# Antibody variants against a pyridoxamine 5'-phosphate oxidase domain protein

The target is a pyridoxamine 5'-phosphate oxidase N-terminal domain-containing protein from Actinomycetes.

Target sequence: MTAVIPDSAFGARVRGRLARERVIWLTTVGADGTPQPNPVWFLWEGGDSLLIYNRANARRLAHLRRGPQVSLHFDTDGAGGDVVVFKGEARILEGHLLAGGVPGYIGKYRDQIAGWGVEKFEQDYPIAMRVRLISLRGF

Starting antibody Fv, numbered sequentially along each chain: VH: EVQLVESGAEVKKPGSSVKVSCKASGYTFTSYDMHWVRQAPGQGLEWMGGILLDVKFPYYAQKFQGRVTITADESTSTAYMELSSLRSEDTAVYYCARIDYKEYEYMDVWGQGTTVTVSS VL: QSALTQPASVSGSLGQSVTISCTGTSSDSEAYIVVSWYQQHPGKAPNLMIYETYRASGVSNRFSGSKSGNTASLTISGLQAEDEADYYCSSSIYNVNVVFGGGTKLTVL

Co-folded model of the target and the binder:
């Protein structure tokens, strides 16, 4: 099995962005075939795994019931450089821990959660999704 | 002056518990995280866990999950680490250390250490 | 084994330079690690020396940190007798999952 993120200068930059970036764009496909990009919070779990918490009524959850294929990308540098785009497969995790059970997630978003508190965040974003990264392209 | 002052040395029997305190002064207590690191004689530093004080969220190294409890009392600017079911290999110096999480993740101030000896 | 690997010992003569390495051993997350360096004299608490590549307040400019790939380095120039100590690297992300290297004993000859 070949690692999705190469052992290269580009790969090192991608790993850095996965570790530190607060937001990634997740694109799912609507019922009419239209791609629907949305900015989401995520935790890189190492390797090829991202963890995303969702509102119970997020439309992207219904999109995944038809098929797991997604695209993810970071913002560019503002001039079309520093491009990072993933193909992925997303699945909804039944019975997964709420965000308060994932210290890495709480630590990452502490500044944004501090005003709400962990319990409020869990109430608002109770649905766990894991994205398996399949391929990477960019520069 | 920023200081972390820990409670005094303890001698404990196997199977008992110890609770070490760490009193902070010279800064806003909830603006930093508090971590606990131990060092057995002749050994390296071993991270045990910490508490995110702004959200009161403790978390623990897997090795200590279920045996360690980290708490804090904002009114006294004091953090606590309690280790249960003590064994002889828990004999160590226990340090508290604060972390500035807003710029960089580093332990900039350490307590003086609390020696805990576990012997029969 | 620690996820951060340091040599067990290094030595150098007064006035010379030494470099202590700290290398990640996992394939995940290494490229972005925030590495800090601590000096510990016998019987004393550790002291922060370097975070990323910056010196902590009051630390001599003889101490410098650098990073290349998954390896961070602490370089001590103009070795002095008081530099003889144990040195630890540490890394964390989001102030959770803190890892220490195994430590390096520096002997000044």
């Amino acid at each position: 099995m070949t690692a999705v993120i190469p052992d290269s200068a580009f790969g090192a930059r991608v790993r850095g962005r996965l570790a530190r970036e607060r937001v990634i764009w997740l694109t799912t496909v609507g019922a009419d075939g239209t791609p629907q990009p949305n900015p989401v919070w995520f935790l890189w779990e190492g390797g090829d795994s991202l963890l995303i918490y969702n509102r119970a009524n997020a439309r992207r959850l219904a999109h995944l019931r038809r098929g797991p294929q997604v695209s993810l990308h970071f913002d560019t540098d503002g001039a079309g450089g520093d491009v990072v785009v993933f193909k992925g497969e997303a699945r909804i995790l039944e019975g997964h821990l709420l965000a308060g059970g994932v210290p890495g997630y709480i630590g990452k978003y502490r500044d944004q959660i501090a005003g709400w508190g962990v319990e409020k965040f869990e109430q608002d974003y109770p649905i766990a999704m894991r994205v398996r990264l399949i391929s990477l392209r960019g520069f | 002056e920023v200081q972390l002052v820990e409670s005094g040395a303890e001698v404990k029997k196997p199977g008992s518990s110890v609770k070490v305190s760490c009193k902070a002064s010279g800064y806003t207590f909830t603006s930093y995280d508090m971590h606990w690191v131990r060092q057995a004689p002749g050994q390296g530093l071993e991270w045990m866990g910490g508490i995110l004080l702004d959200v009161k969220f403790p978390y623990y190294a897997q090795k200590f999950q279920g045996r360690v409890t980290i708490t804090a009392d904002e009114s006294t600017s004091t953090a606590y680490m309690e280790l249960s079911s003590l064994r002889s290999e828990d004999t160590a110096v226990y340090y508290c250390a604060r972390i500035d999480y807003k710029e960089y993740e580093y332990m900039d101030v350490w307590g003086q250490g609390t020696t805990v000896t576990v012997s029969s | 084994q620690s996820a951060l690997t340091q040599p067990a010992s290094v030595s150098g003569s007064l006035g010379q330079s030494v470099t202590i390495s700290c290398t990640g051993t996992s394939s995940d997350s290494e490229a972005y690690i925030v590495v800090s360096w601590y000096q510990q004299h016998p019987g004393k608490a550790p002291n922060l020396m370097i975070y990323e590549t910056y010196r902590a307040s009051g630390v001599s400019n003889r101490f410098s940190g650098s990073k290349s790939g998954n390896t961070a380095s602490l370089t001590i120039s103009g070795l002095q007798a008081e530099d003889e100590a144990d040195y630890y690297c540490s890394s964390s992300i989001y102030n959770v999952n803190v890892v220490f290297g195994g430590g390096t004993k520096l002997t000044v000859l």

All structures and binding effects described here are computed, not measured.

## The light-chain loops and the heavy chain at target Arg110

The first design carries light-chain V34Y, and its predicted binding is stronger than that of the starting antibody, the initial template. Val34, in CDR-L1, only grazes target Arg20, whereas tyrosine lies against it. The larger ring probably offers the arginine a surface that valine is too short to provide. Light-chain Asp28 also gains a backbone-to-backbone hydrogen bond with target Gly47. This design becomes the template.

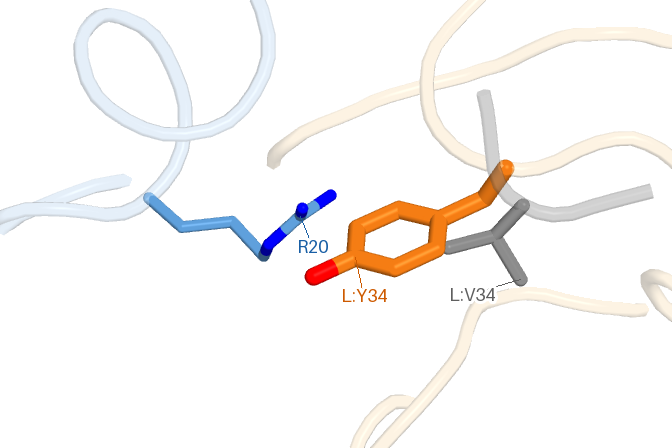
Light-chain V34Y is shown beside target Arg20, with the old side chain in gray, the new one in orange and the target in blue. The close-ups each come from a single predicted structure, whose polar contacts are dashed; a bond that most other predictions lack is treated as absent in the text.

Next to the template, the design with heavy-chain D33E and Y101F is predicted to bind far worse. In the template, Asp33 of CDR-H1 forms a salt bridge with target Arg110, and Tyr101 of CDR-H3 rests against the same arginine. The mutant cannot be placed reliably on the target, so its contacts are unknown. Both mutations look conservative, one adding a methylene group and the other removing a hydroxyl, but their effects cannot be separated. Neither is kept.

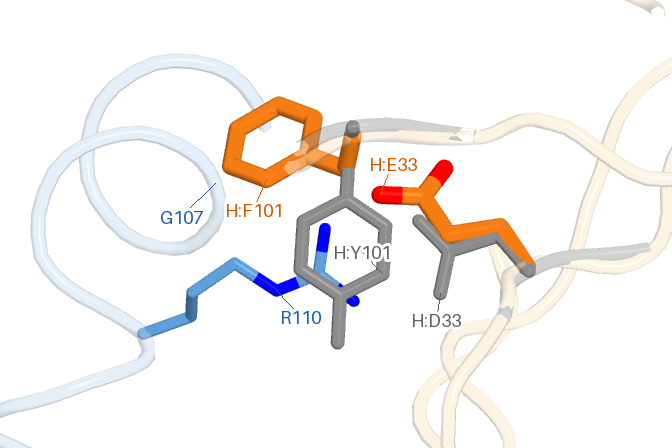
Heavy-chain Y101F and D33E are overlaid on the template's pose, with target Gly107 and Arg110.

With heavy-chain D54I in place, predicted binding rises sharply. Asp54, in CDR-H2, forms a salt bridge with target Arg110 but also sits near the negative charge of target Asp111. Isoleucine gives up the salt bridge and packs against the arginine instead. Meanwhile, heavy-chain Leu52 gains contact with target Ile106, and heavy-chain Tyr101 now touches target Asp111 and hydrogen-bonds to it. The likely lesson is that a salt bridge can cost more than it returns when it brings like charges together. I54 is the new template's residue at this position.

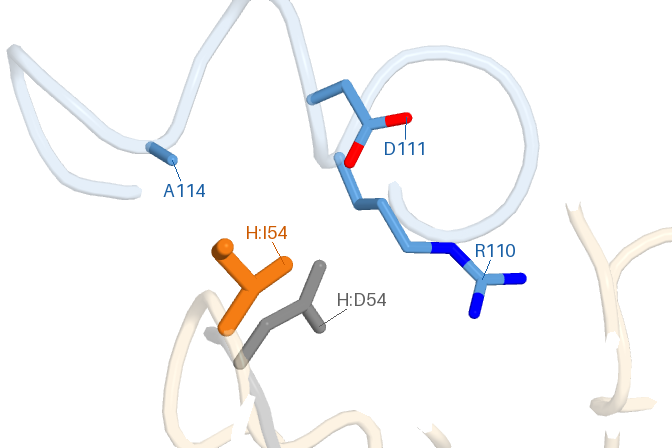
Heavy-chain D54I is shown with target Arg110, Asp111 and Ala114.

Relative to the template, light-chain V96F greatly weakens the modelled association. Val96, in CDR-L3, sits against target Pro103, and no dependable binding arrangement emerges with phenylalanine. Both side chains are hydrophobic, so the difficulty is plausibly one of size and shape. Valine stays.

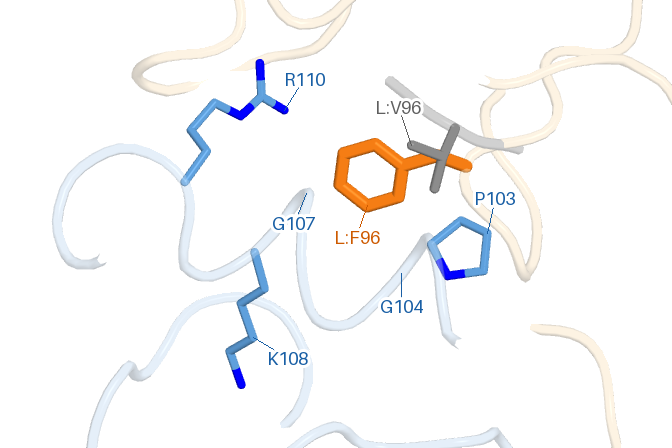
Light-chain V96F is overlaid on the template's pose, with target Pro103, Gly104, Gly107, Lys108 and Arg110.

Light-chain S29V, I33G and N95G together are expected to strengthen binding greatly. In CDR-L1, Ser29 has no lasting contact, while valine meets target Ala19 and Trp44, a nonpolar surface suited to its methyl groups. Ile33 of the same loop touches target Ala19, and the glycine replacing it makes a backbone hydrogen bond to target Arg20. Position 95, in CDR-L3, only brushes target Arg110 before and after.

Elsewhere, heavy-chain Glu105 gains a salt bridge with target Arg110, and light-chain Tyr32 settles against target Arg15 and Gly16. Heavy-chain Phe57 loses contact with target Gly100, and light-chain Asp28 loses its links to target Arg15 and Gly47. No single mutation can be credited with the net gain, and all three enter the template.

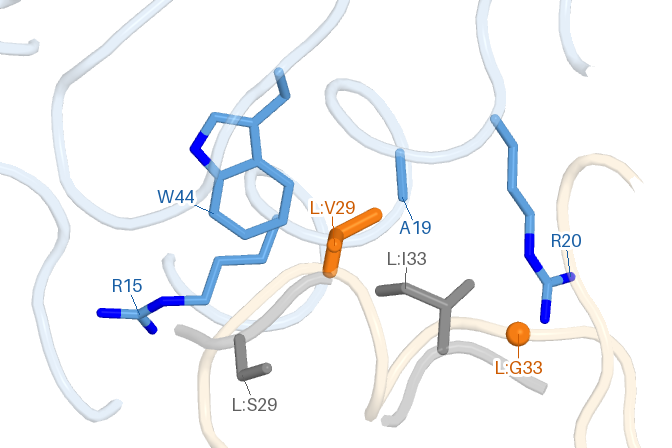
Light-chain I33G and S29V are shown with target Arg15, Ala19, Arg20 and Trp44.

## CDR-H2 and the surrounding loops

The next design carries heavy-chain I54V, and its computed binding is about on par with the template's. Valine contacts target Arg110 and Ala114 just as isoleucine does, which suggests that a branched, uncharged side chain suffices and that the extra carbon adds little. The template retains isoleucine.

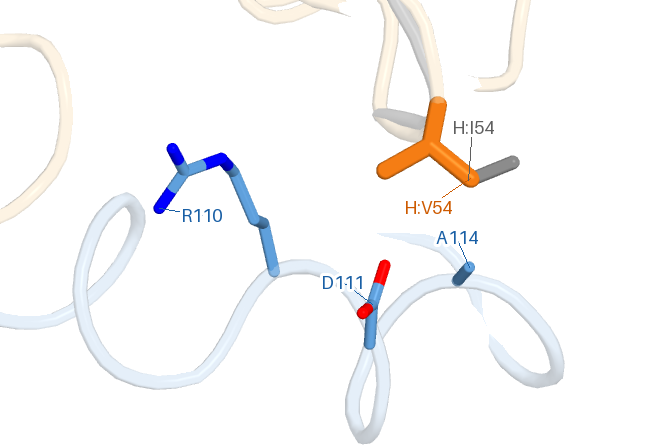
Heavy-chain I54V is shown with target Arg110, Asp111 and Ala114.

Compared with the template, the design combining heavy-chain L52Q and light-chain G33D is predicted to bind far worse. Heavy-chain Leu52 touches target Ile106 and Arg110, but the polar glutamine keeps only the arginine contact. Light-chain Gly33 hydrogen-bonds through its backbone to target Arg20, whereas aspartate scarcely reaches that residue despite its complementary charge. The antibody also shifts on the target, parting light-chain Val29 from target Ala19 and Trp44, and light-chain Tyr32 from target Arg15. Lost hydrophobic packing, a disturbed CDR-L1 or both may be responsible. The template is unchanged.

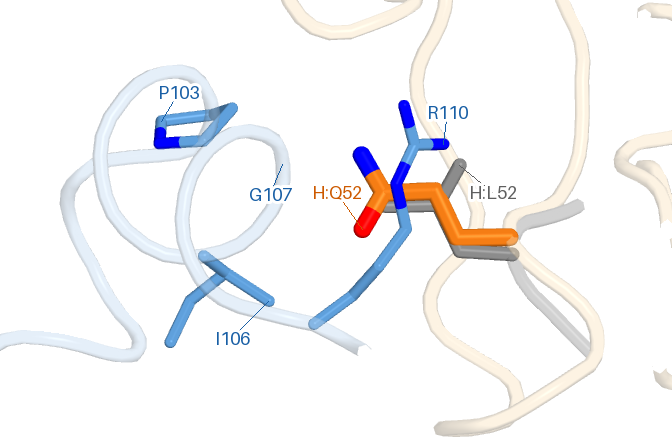
Heavy-chain L52Q is shown with target Pro103, Ile106, Gly107 and Arg110.

With heavy-chain D33E and light-chain V29W and E52W in place, predicted binding falls steeply. In the template, heavy-chain Asp33 packs and pairs with target Arg110, light-chain Val29 lies against target Ala19 and Trp44, and Glu52 of CDR-L2 forms a salt bridge with target Arg20. The mutant's placement is too uncertain to assign new contacts. The longer acid, the added bulk or the missing light-chain charge could each contribute, and none of the mutations is retained.

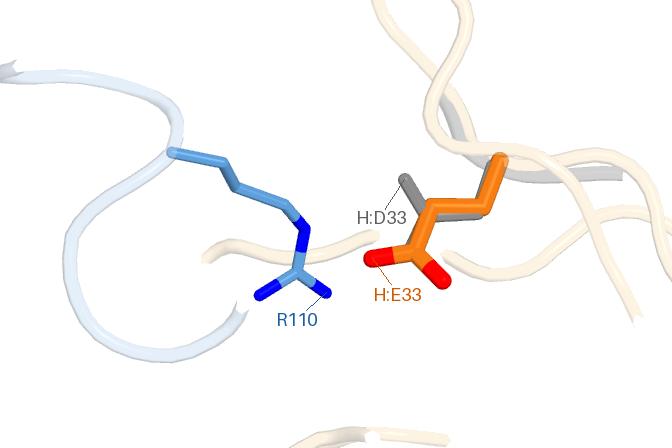
Heavy-chain D33E is overlaid on the template's pose, with target Arg110.

Relative to the template, heavy-chain D33W and I54Y greatly weaken the computed association. They put large aromatic rings in place of an aspartate paired with target Arg110 and an isoleucine resting on target Arg110 and Ala114. Again, no trustworthy complex results. Loss of the salt bridge and crowding around the arginine are both reasonable explanations. The design is set aside.

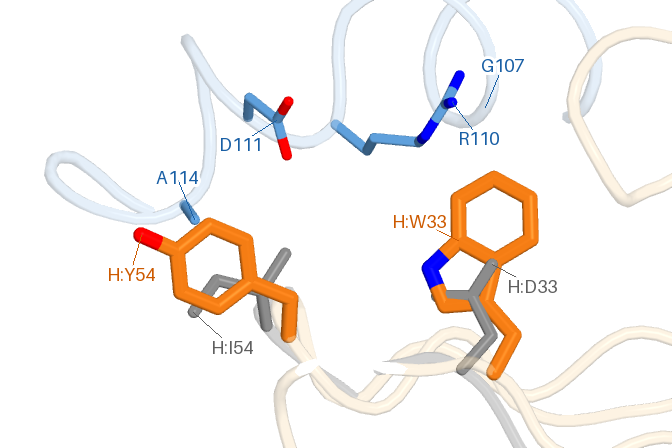
Heavy-chain I54Y and D33W are shown with target Gly107, Arg110, Asp111 and Ala114.

## CDR-H3 and the light-chain contacts

Heavy-chain I54V and E105D, together with light-chain I93L, are expected to weaken binding. Heavy-chain Val54 preserves the contacts with target Arg110 and Ala114 and makes little difference alone, so suspicion falls on the other mutations. Shortening Glu105 of CDR-H3 to aspartate removes its salt bridge with target Arg110 and leaves it without a regular partner. In CDR-L3, Ile93 packs against target Ala19, which leucine only skims. Heavy-chain Lys102 gains a salt bridge with target Asp111, and light-chain Tyr94 a backbone hydrogen bond to target Arg110, but these apparently do not compensate. The template stands.

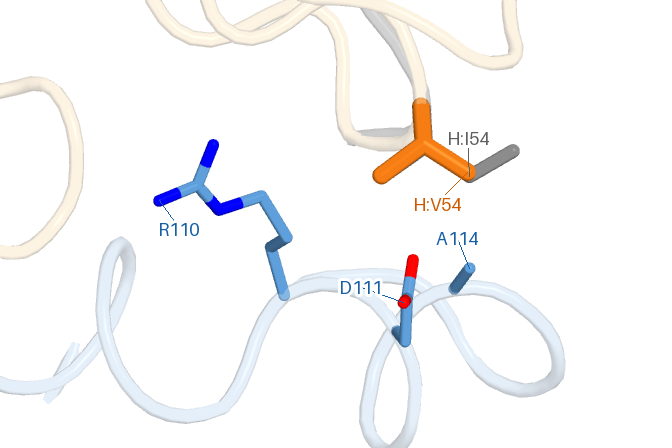
Heavy-chain I54V is shown with target Arg110, Asp111 and Ala114.

The design assessed next has heavy-chain Y101E and light-chain Y32R, and its predicted binding is far weaker than the template's. Heavy-chain Tyr101 lies against target Arg110 and Asp111 and hydrogen-bonds to the latter. Glutamate holds no stable contact, perhaps because that aspartate repels it. Light-chain Tyr32 covers target Ala12, Arg15, Gly16 and Trp44. Arginine keeps only the tryptophan from this patch, along with the backbone hydrogen bond to target Arg20.

Heavy-chain Tyr104 takes over the contacts at target Arg110 and Asp111, yet heavy-chain Glu105 loses its salt bridge and light-chain Val29 its packing. Flexible charged side chains seem poor substitutes for this pair of rings, although the share of each is unknown. Both tyrosines stay.

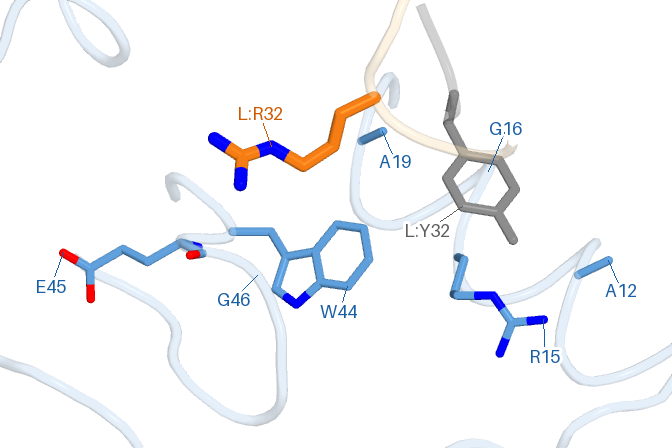
Light-chain Y32R is shown with target Ala12, Arg15, Gly16, Ala19, Trp44, Glu45 and Gly46.

Next to the template, the design with heavy-chain I99L and light-chain T53S is predicted to bind better. Ile99, in CDR-H3, has no consistent contact, and leucine just brushes target Arg110. Position 53, in CDR-L2, makes no lasting contact as either threonine or serine. The contacts therefore do not explain the gain. Both mutations pass into the template.

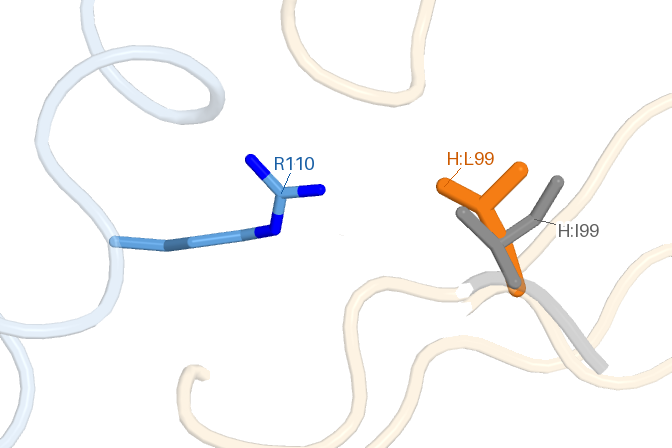
Heavy-chain I99L is shown with target Arg110.

## CDR-H1 and CDR-H2 along the target helix

With heavy-chain D33Q in place, computed binding drops sharply. Aspartate forms a salt bridge with target Arg110, while the glutamine mutant has no well-defined position on the target. Glutamine can still make hydrogen bonds, but it is longer and uncharged, and either difference may matter. The mutation is not kept.

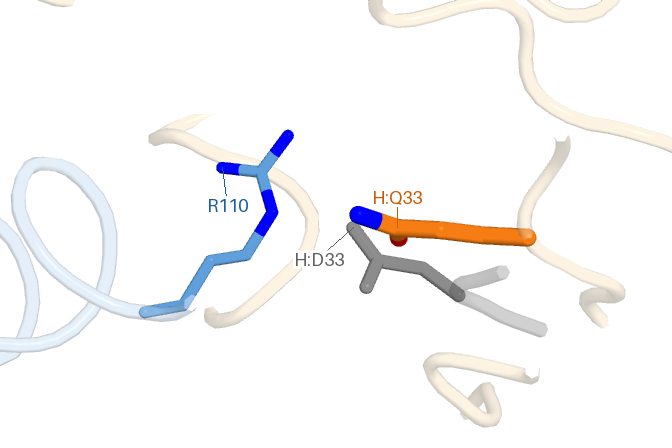
Heavy-chain D33Q is shown with target Arg110.

Relative to the template, heavy-chain D33T greatly weakens the predicted association. The salt bridge with target Arg110 disappears, and threonine finds no stable contact in its place. Light-chain Tyr34 gains a hydrogen bond to target Arg20, but heavy-chain Phe57 leaves target Pro103, and light-chain Val29 and Tyr32 leave target Trp44 and Arg15, respectively. Since threonine is compact and polar, the result suggests that the aspartate's charge matters and helps seat both chains. Aspartate remains.

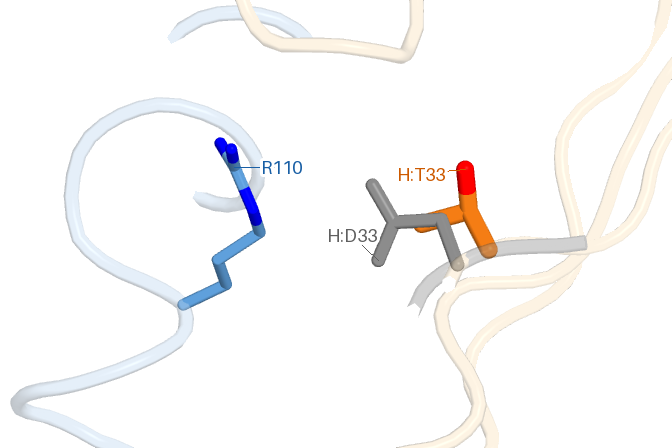
Heavy-chain D33T is shown with target Arg110.

Heavy-chain L52Y, I54T and E105D together are expected to weaken binding. Tyrosine keeps the leucine's contacts with target Ile106 and Arg110, reaches target Gly107 and hydrogen-bonds to the backbone of target Pro103. Threonine, like isoleucine, touches target Arg110 and Ala114. However, heavy-chain Asp105 again lacks the glutamate's salt bridge with target Arg110, heavy-chain Tyr59 separates from target Pro103, and light-chain Glu52 no longer pairs with target Arg20. The shorter acid's limited reach is a plausible cause, though E105D is never examined alone. These mutations are not adopted.

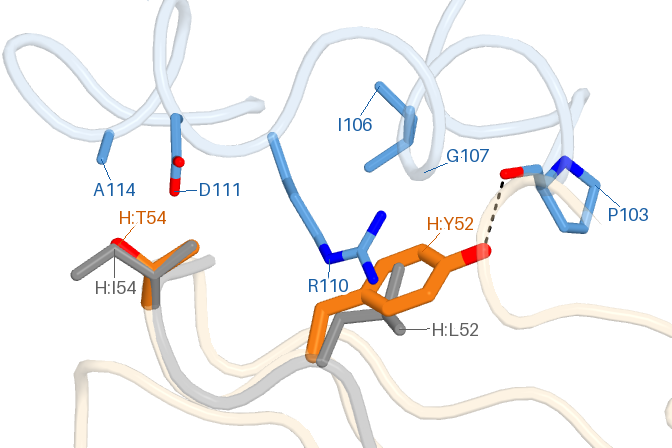
Heavy-chain L52Y and I54T are shown with target Pro103, Ile106, Gly107, Arg110, Asp111 and Ala114.

## The interface as a whole

The best design of the series carries heavy-chain D54I and I99L with light-chain S29V, I33G, V34Y, T53S and N95G. It is predicted to bind far better than the starting antibody, and its interface is modelled with confidence.

Final sequence: VH: EVQLVESGAEVKKPGSSVKVSCKASGYTFTSYDMHWVRQAPGQGLEWMGGILLIVKFPYYAQKFQGRVTITADESTSTAYMELSSLRSEDTAVYYCARLDYKEYEYMDVWGQGTTVTVSS VL: QSALTQPASVSGSLGQSVTISCTGTSSDVEAYGYVSWYQQHPGKAPNLMIYESYRASGVSNRFSGSKSGNTASLTISGLQAEDEADYYCSSSIYGVNVVFGGGTKLTVL

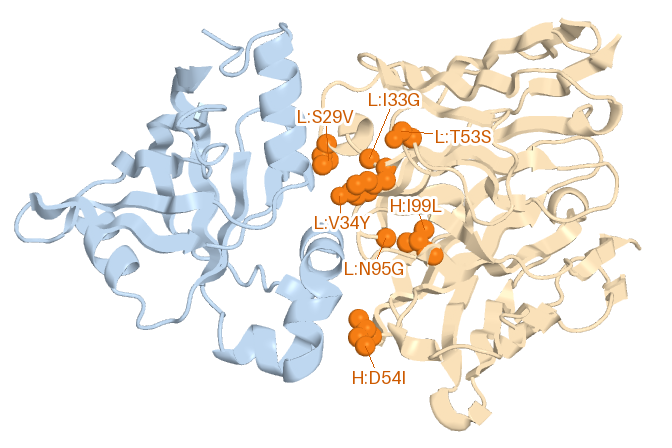
The whole final complex is shown with the target in pale blue, the antibody in pale orange and the side chains that differ from the start as orange spheres.

The predictions favor a binder that engages two target arginines. Around target Arg110, the heavy chain supplies salt bridges from aspartate at 33 and, on less direct evidence, the longer glutamate at 105. It adds an aromatic surface with Tyr101 and aliphatic packing with Leu52 and isoleucine or valine at 54. Heavy-chain Val55, Phe57 and Tyr59 and a compact light-chain Val96 extend the packing across the helical surface from target Pro103 to Val118.

Around target Arg20, the favored light chain has glycine at 33, tyrosine at 34 and glutamate at 52. Its Val29, Tyr32, Ile93 and Tyr94 bring aliphatic and aromatic surfaces to the neighboring patch, which includes target Ala19 and Trp44. Of these, only light-chain Tyr34 is supported by a single mutation, and the rest by combined mutations or modelled contacts.

The predictions argue against replacing heavy-chain Asp33, placing an acid at heavy-chain 54 beside target Asp111, or putting a bulky ring at light-chain 96. With less certainty, they also disfavor shortening heavy-chain Glu105 and exchanging heavy-chain Tyr101 and light-chain Tyr32 for charged residues.